# Nanobody substitutions against an ASCH domain protein

The target is an ASCH domain-containing protein from Weeksella virosa.

Target sequence: MQTRNLLLPIKQEYYDQILAGTKKIETREVTYENMLTYCDADCDYIYTYDDGNIIPREYDTVTFMAKDREQMVVKVDKIKVFMLLDEETNKYEMKQDEYGLDYYPTVAEIHLAGIISK

Starting nanobody, numbered sequentially like the target: QVQLVESGGGPVEAGGSLRLSCAASGRTSSIRQMAWFRQAPGKEREFLSVLVGLGFKTSIADSVKGRFTMSRDPAKITVYLQMNGLKPEDTAVYYCAASSSTSLKGYKKPEYYDDWGQGTQVTVSS

Modelled complex:
Amino acid sequence: MQTRNLLLPIKQEYYDQILAGTKKIETREVTYENMLTYCDADCDYIYTYDDGNIIPREYDTVTFMAKDREQMVVKVDKIKVFMLLDEETNKYEMKQDEYGLDYYPTVAEIHLAGIISK
Amino acid sequence: QVQLVESGGGPVEAGGSLRLSCAASGRTSSIRQMAWFRQAPGKEREFLSVLVGLGFKTSIADSVKGRFTMSRDPAKITVYLQMNGLKPEDTAVYYCAASSSTSLKGYKKPEYYDDWGQGTQVTVSS
């Protein structure tokens, strides 16, 4: 089987935290431009489980690229993709972008396991 | 090339409801936006609604907000326009449109869209 690898640029600060083991989850905003990177989707729609939760695109490893650092390959435990809830109201936050389009802010959490190479 | 086929139009009494469908076929993997427009006789095409990424982002025109709702079938490349509280001024040919653009600038303009259906007539009688 081929290993499914995600290449991500990252700031040196967060690279170093991952290397040190103090950062175990990398969080990225899901946008119109990158939704095919994080979501099990095609250009027509984003796939969901029966309960409406977004099905993530699966990766086995992530390779982090930071300035003045060697590429670091890290095993992926899991990826979660979800719309942000307002904790006070327990309702999904709806926003409008600069073009007047309504959207729900959505994030991908990449849960990291062990470092494979650095 | 994408082919779009609208259906569900027809005559309806004022206050009534219709649900339009638009089925896409062909190179549907290139579709990034699907939209509804309408054109009344002697007028320009009017933007009604759009789904970007088939629901990741949406818009509906203020003139029909609260009465019209755009949705999609999660299992196939079909979008719907649910039209409630229909009025005689809603009489028009309704068009489905699709675009492969990576930019969101201009999505309310007909020139933004690459592919169009032939349209379905909606006639609202008083």

Every structure and binding outcome here is computed, not measured.

## Around the target's Y32 and L101

What does T102R in the binder's CDR3 do?

Prediction: Computed binding is about level, and the starting design remains the baseline. Arginine, like threonine, only grazes target Y32. Elsewhere, some packing against target D44 and Y99 disappears at little apparent cost.

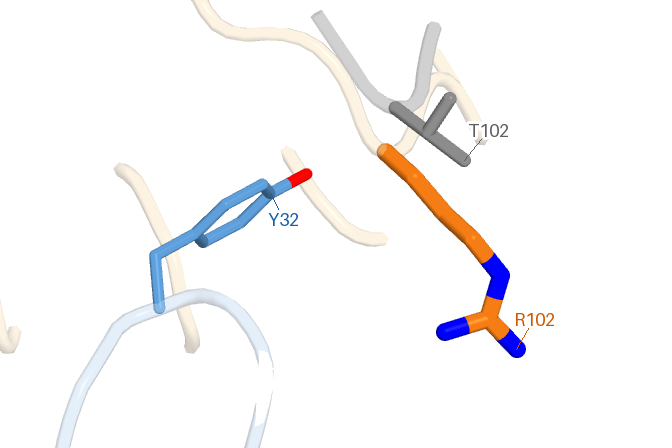
T102R beside target Y32, with the old side chain gray, the new one orange and target residues blue. Throughout, dashed lines are the polar contacts of just the one model drawn; the text counts only contacts that most of the models share.

How does V50F in CDR2 fare?

Prediction: The variant is less likely to bind, by the model, and is dropped. Valine just brushes target L101, while phenylalanine yields no reliable pose. There may be too little room for a ring.

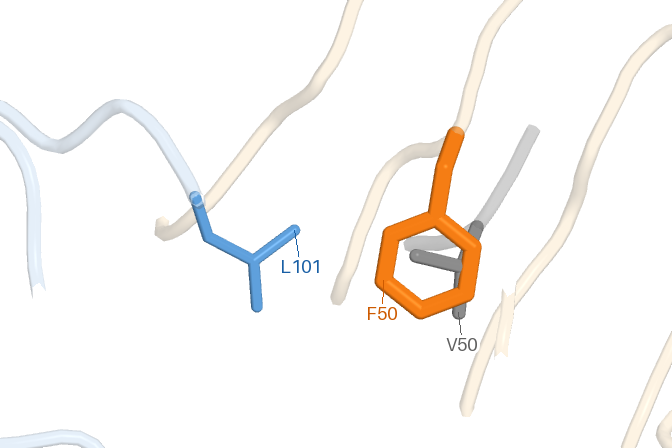
V50F with target L101.

What follows from R32W in CDR1?

Prediction: Computed binding goes up, making this the baseline. Arginine hardly reaches target Y32, whereas tryptophan hydrogen-bonds to it and packs against both it and target M35. Binder T102 gains a backbone hydrogen bond to that tyrosine as binder Q33 loses its bond. Closer engagement of the tyrosine plausibly explains the gain.

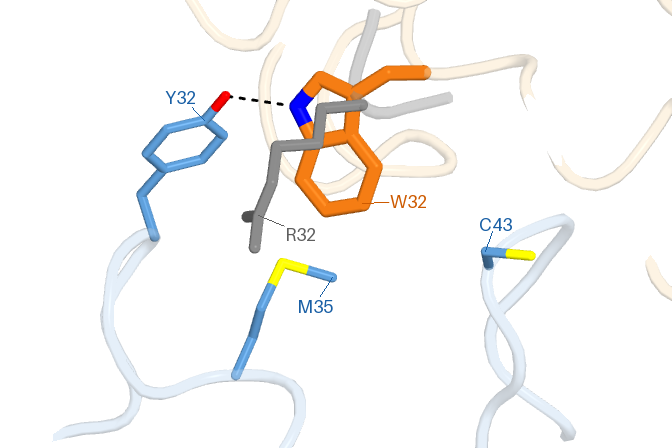
R32W with target Y32, M35 and C43.

What if F56L in CDR2 joins T102M and L104H in CDR3?

Prediction: The result is a large predicted loss, and the baseline stays. Binder F56 normally covers target V30, T31, Y32 and M35, and binder L104 lies against target Y32, Y99 and L101. Both patches change along with position 102, and the variant cannot be placed confidently, so no single substitution can be blamed.

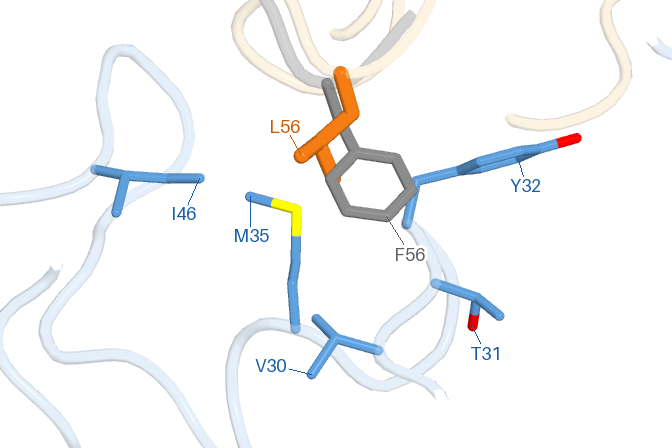
F56L with target V30, T31, Y32, M35 and I46.

What does L104F do alone?

Prediction: Computed binding falls sharply, so leucine stays. Its packing against target Y32, Y99 and L101 gives way to an uncertain pose. Phenylalanine is also hydrophobic, which suggests that size and shape matter here.

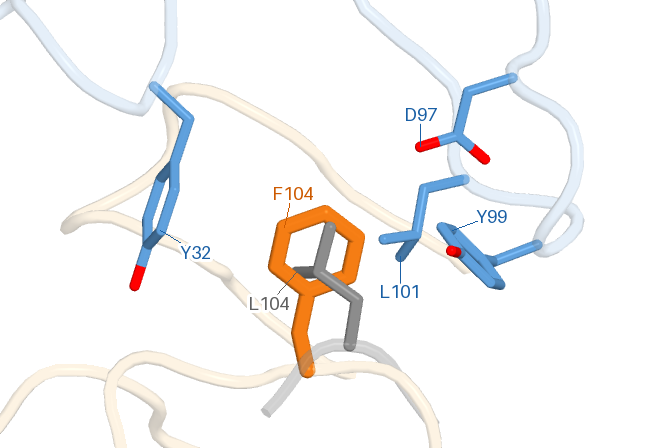
L104F with target Y32, D97, Y99 and L101.

And F56N together with L104Y?

Prediction: This variant is far inferior by the score and is discarded. No dependable pose emerges. Asparagine removes the ring covering target V30, T31, Y32 and M35, while tyrosine puts a ring in leucine's place. Either could be responsible.

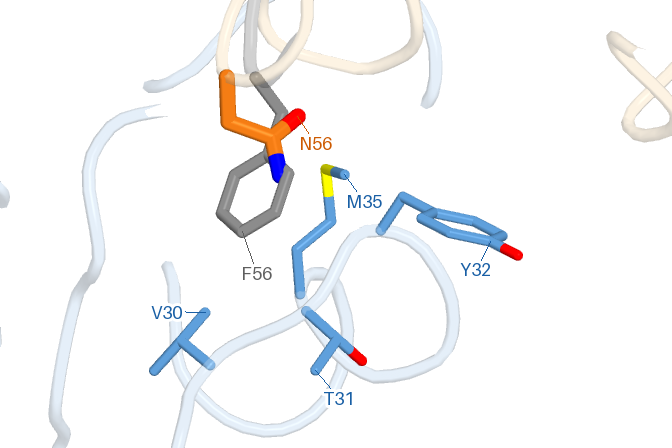
F56N with target V30, T31, Y32 and M35.

## CDR2 and the neighboring loops

What is the effect of K57M in CDR2?

Prediction: Predicted binding is reduced, and lysine is retained. Methionine still packs against target Y32 and L101 but loses contact with target Y103 and the salt bridge to target D97. A new hydrogen bond from binder R72 to the backbone of target D44 does not compensate, suggesting that lysine's charge matters.

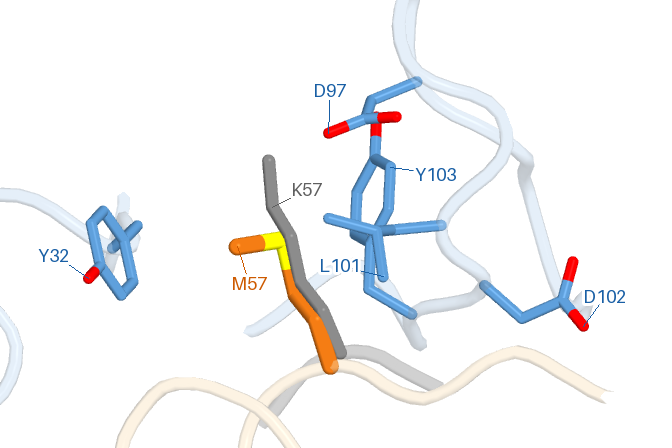
K57M with target Y32, D97, L101, D102 and Y103.

How does L54F in CDR2 combine with T102R?

Prediction: The pair brings a predicted gain and enters the baseline. Leucine packs against target C43, D44, Y45 and I46, but phenylalanine against only Y45. Binder R102 keeps threonine's backbone hydrogen bond to target Y32. These contacts do not explain the gain. T102R was neutral earlier, but L54F is never tested alone.

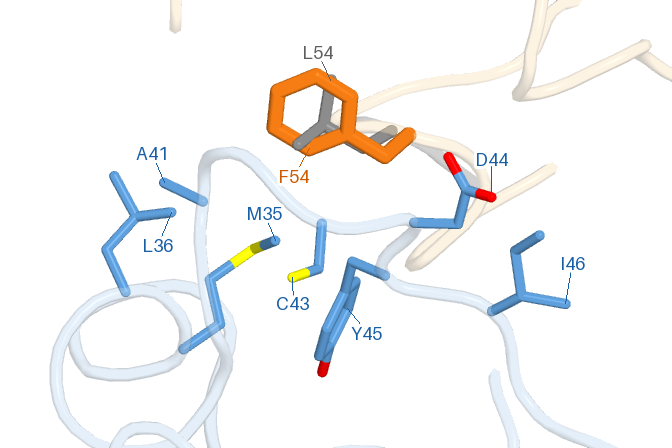
L54F with target M35, L36, A41, C43, D44, Y45 and I46.

What about G53V in CDR2 with R102I?

Prediction: The variant is much less likely to bind, by the model, and is set aside. In the baseline, binder G53 skims target M35 and binder R102 bonds through its backbone to target Y32. The variant has no trustworthy pose. Branched side chains might strain either loop, though their effects cannot be separated.

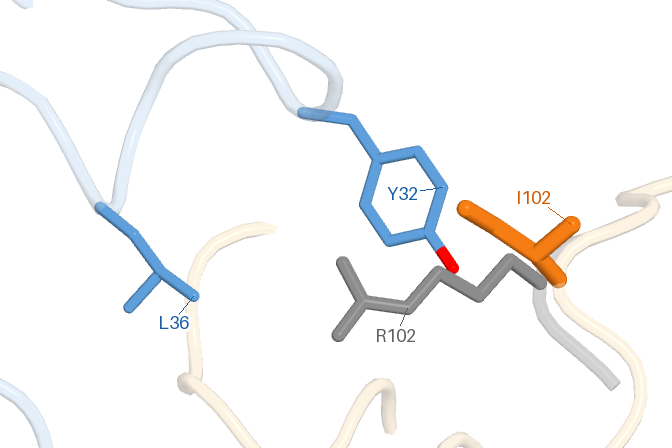
R102I with target Y32 and L36.

What happens with W32N, K57L and T58S across CDR1 and CDR2?

Prediction: Computed binding goes down, leaving the baseline in place. Asparagine keeps the hydrogen bond to target Y32 but gives up packing on target Y32, M35 and L36. Serine preserves the backbone pairing with target D102, while binder R102 loses its bond to target Y32. Leucine cannot form the salt bridge to target D97, a plausible contributor given K57M.

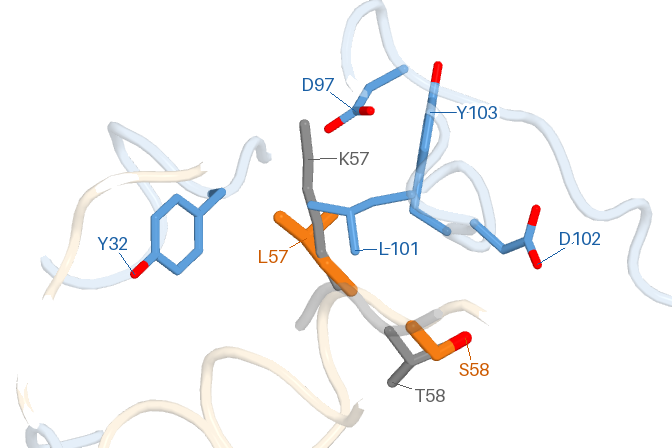
K57L and T58S with target Y32, D97, L101, D102 and Y103.

What does T58S do alongside G106Y in CDR3?

Prediction: Predicted binding is essentially unchanged, and neither is adopted. Binder position 58 bonds to target D102 backbone to backbone, which serine can do as threonine does. Neither glycine nor tyrosine at binder position 106 makes lasting contact.

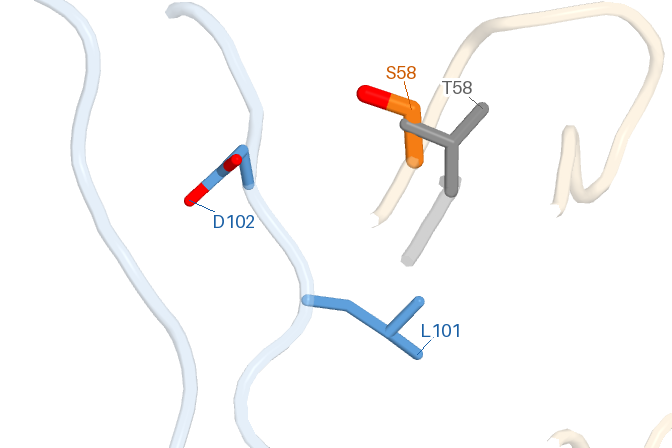
T58S with target L101 and D102.

## CDR1 and the target's M35

How do S29F, W32N and Q33S fare together?

Prediction: Predicted binding is improved, and all three join the baseline. Binder positions 29 and 33 make no steady contact before or after, and binder N32 keeps only the hydrogen bond to target Y32. Binder F54 shifts from target Y45 to M35, and binder R102 now packs on target Y32 as binder K57 leaves it. Smaller CDR1 side chains may let neighbors settle differently, but no substitution earns individual credit.

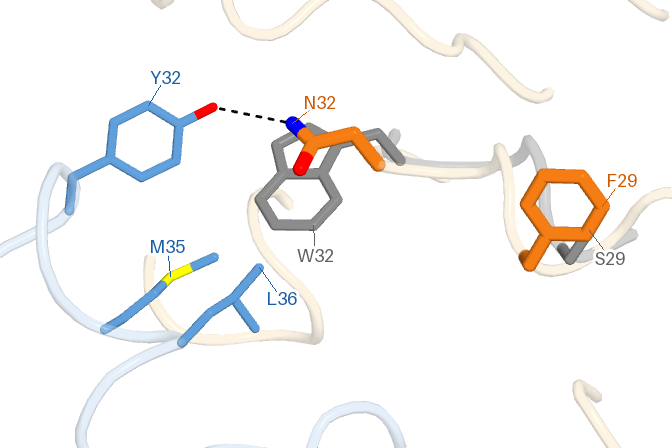
W32N and S29F with target Y32, M35 and L36.

## Near the target's E33, D97 and D102

What comes of L104K in CDR3?

Prediction: Computed binding drops steeply, and leucine remains. Lysine touches the same target residues, Y32, Y99 and L101, and even adds a salt bridge to target E33. However, binder R102 loses its packing on target Y32 and a hydrogen bond to that residue's backbone. Partly burying a charge may also be costly.

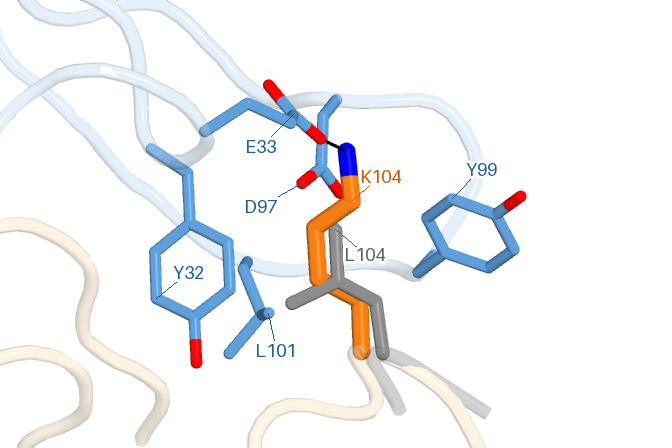
L104K with target Y32, E33, D97, Y99 and L101.

What if G55I and K57T in CDR2 accompany L104I?

Prediction: The variant is markedly inferior by the score and is not kept. Its pose is unreliable. Isoleucine adds bulk where glycine grazes target Y45, threonine cannot make lysine's salt bridge to target D97, and binder position 104 changes shape. Any of these could contribute.

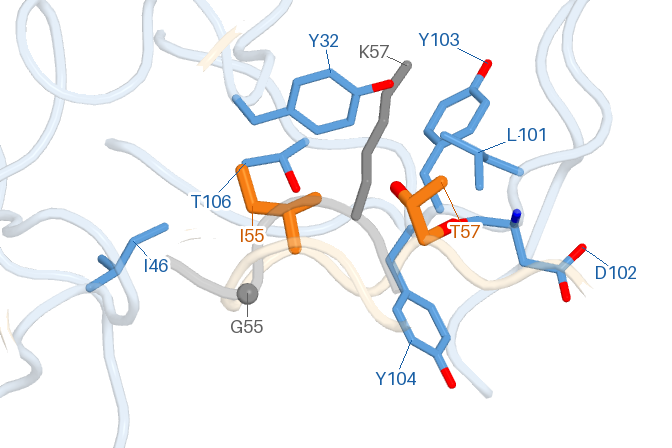
K57T and G55I with target Y32, I46, L101, D102, Y103, Y104 and T106.

How does T58D in CDR2 fare?

Prediction: A large predicted loss leaves threonine in place. The backbone bond to target D102 survives, but two negative charges now sit close together and probably repel. Binder R102 also loses packing and a hydrogen bond at target Y32. Added contacts from binder F54 and F56, to target Y45 and T106 respectively, do not offset this.

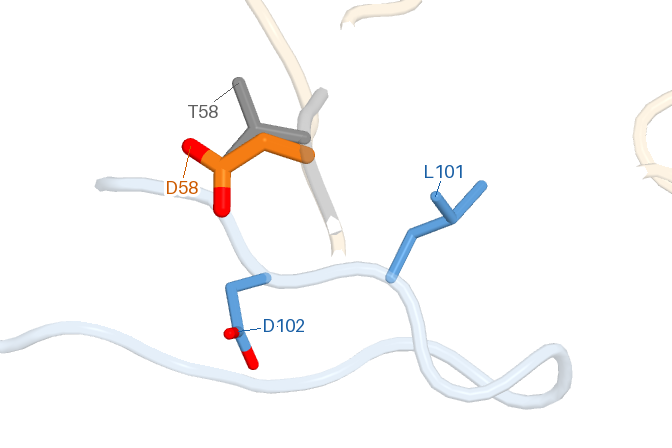
T58D with target L101 and D102.

What does F56S do with L104W?

Prediction: Predicted binding is greatly reduced, and the baseline holds. Serine makes only glancing contacts where phenylalanine covers target V30, T31, Y32, M35 and Y45. Tryptophan reaches the same residues as leucine, yet binder R102 loses its hydrogen bonds and packing with target Y32. Either substitution could disturb the fit around that tyrosine.

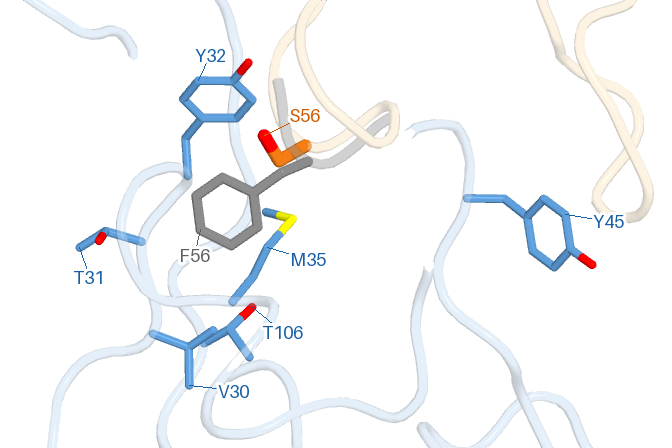
F56S with target V30, T31, Y32, M35, Y45 and T106.

## What the target wants

The best design carries S29F, R32N, Q33S, L54F and T102R. Its predicted binding is far above that of the start, with moderate confidence in the modelled interface.

Final sequence: QVQLVESGGGPVEAGGSLRLSCAASGRTFSINSMAWFRQAPGKEREFLSVLVGFGFKTSIADSVKGRFTMSRDPAKITVYLQMNGLKPEDTAVYYCAASSSRSLKGYKKPEYYDDWGQGTQVTVSS

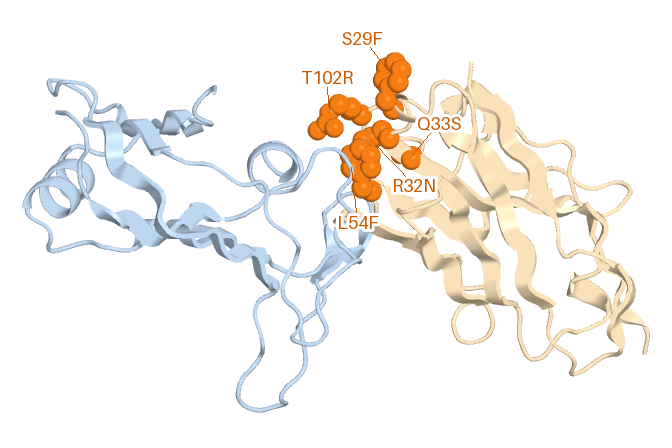
The whole final complex, with the target pale blue, the binder pale orange and side chains that differ from the start as orange spheres.

The predictions favor surrounding target Y32 with hydrogen bonds from binder N32 and R102 and packing from binder V52, F56 and L104. Leucine is preferred at binder position 104, where phenylalanine and lysine each bring a large predicted loss. The ring of binder F56 appears valuable, though it is only ever replaced in combination. Binder F54 covers target M35 and L36.

They also favor lysine at binder position 57, opposite target D97, and a small neutral residue at 58, whose backbone pairs with target D102. In the final model, binder R72 forms a salt bridge with target D44, and binder K105 and Y107 engage target Y99.

The predictions argue against a bulky ring at binder position 50, an uncharged residue at 57 and an acid at 58. Less certainly, they favor keeping the binder's glycines at 53 and 55.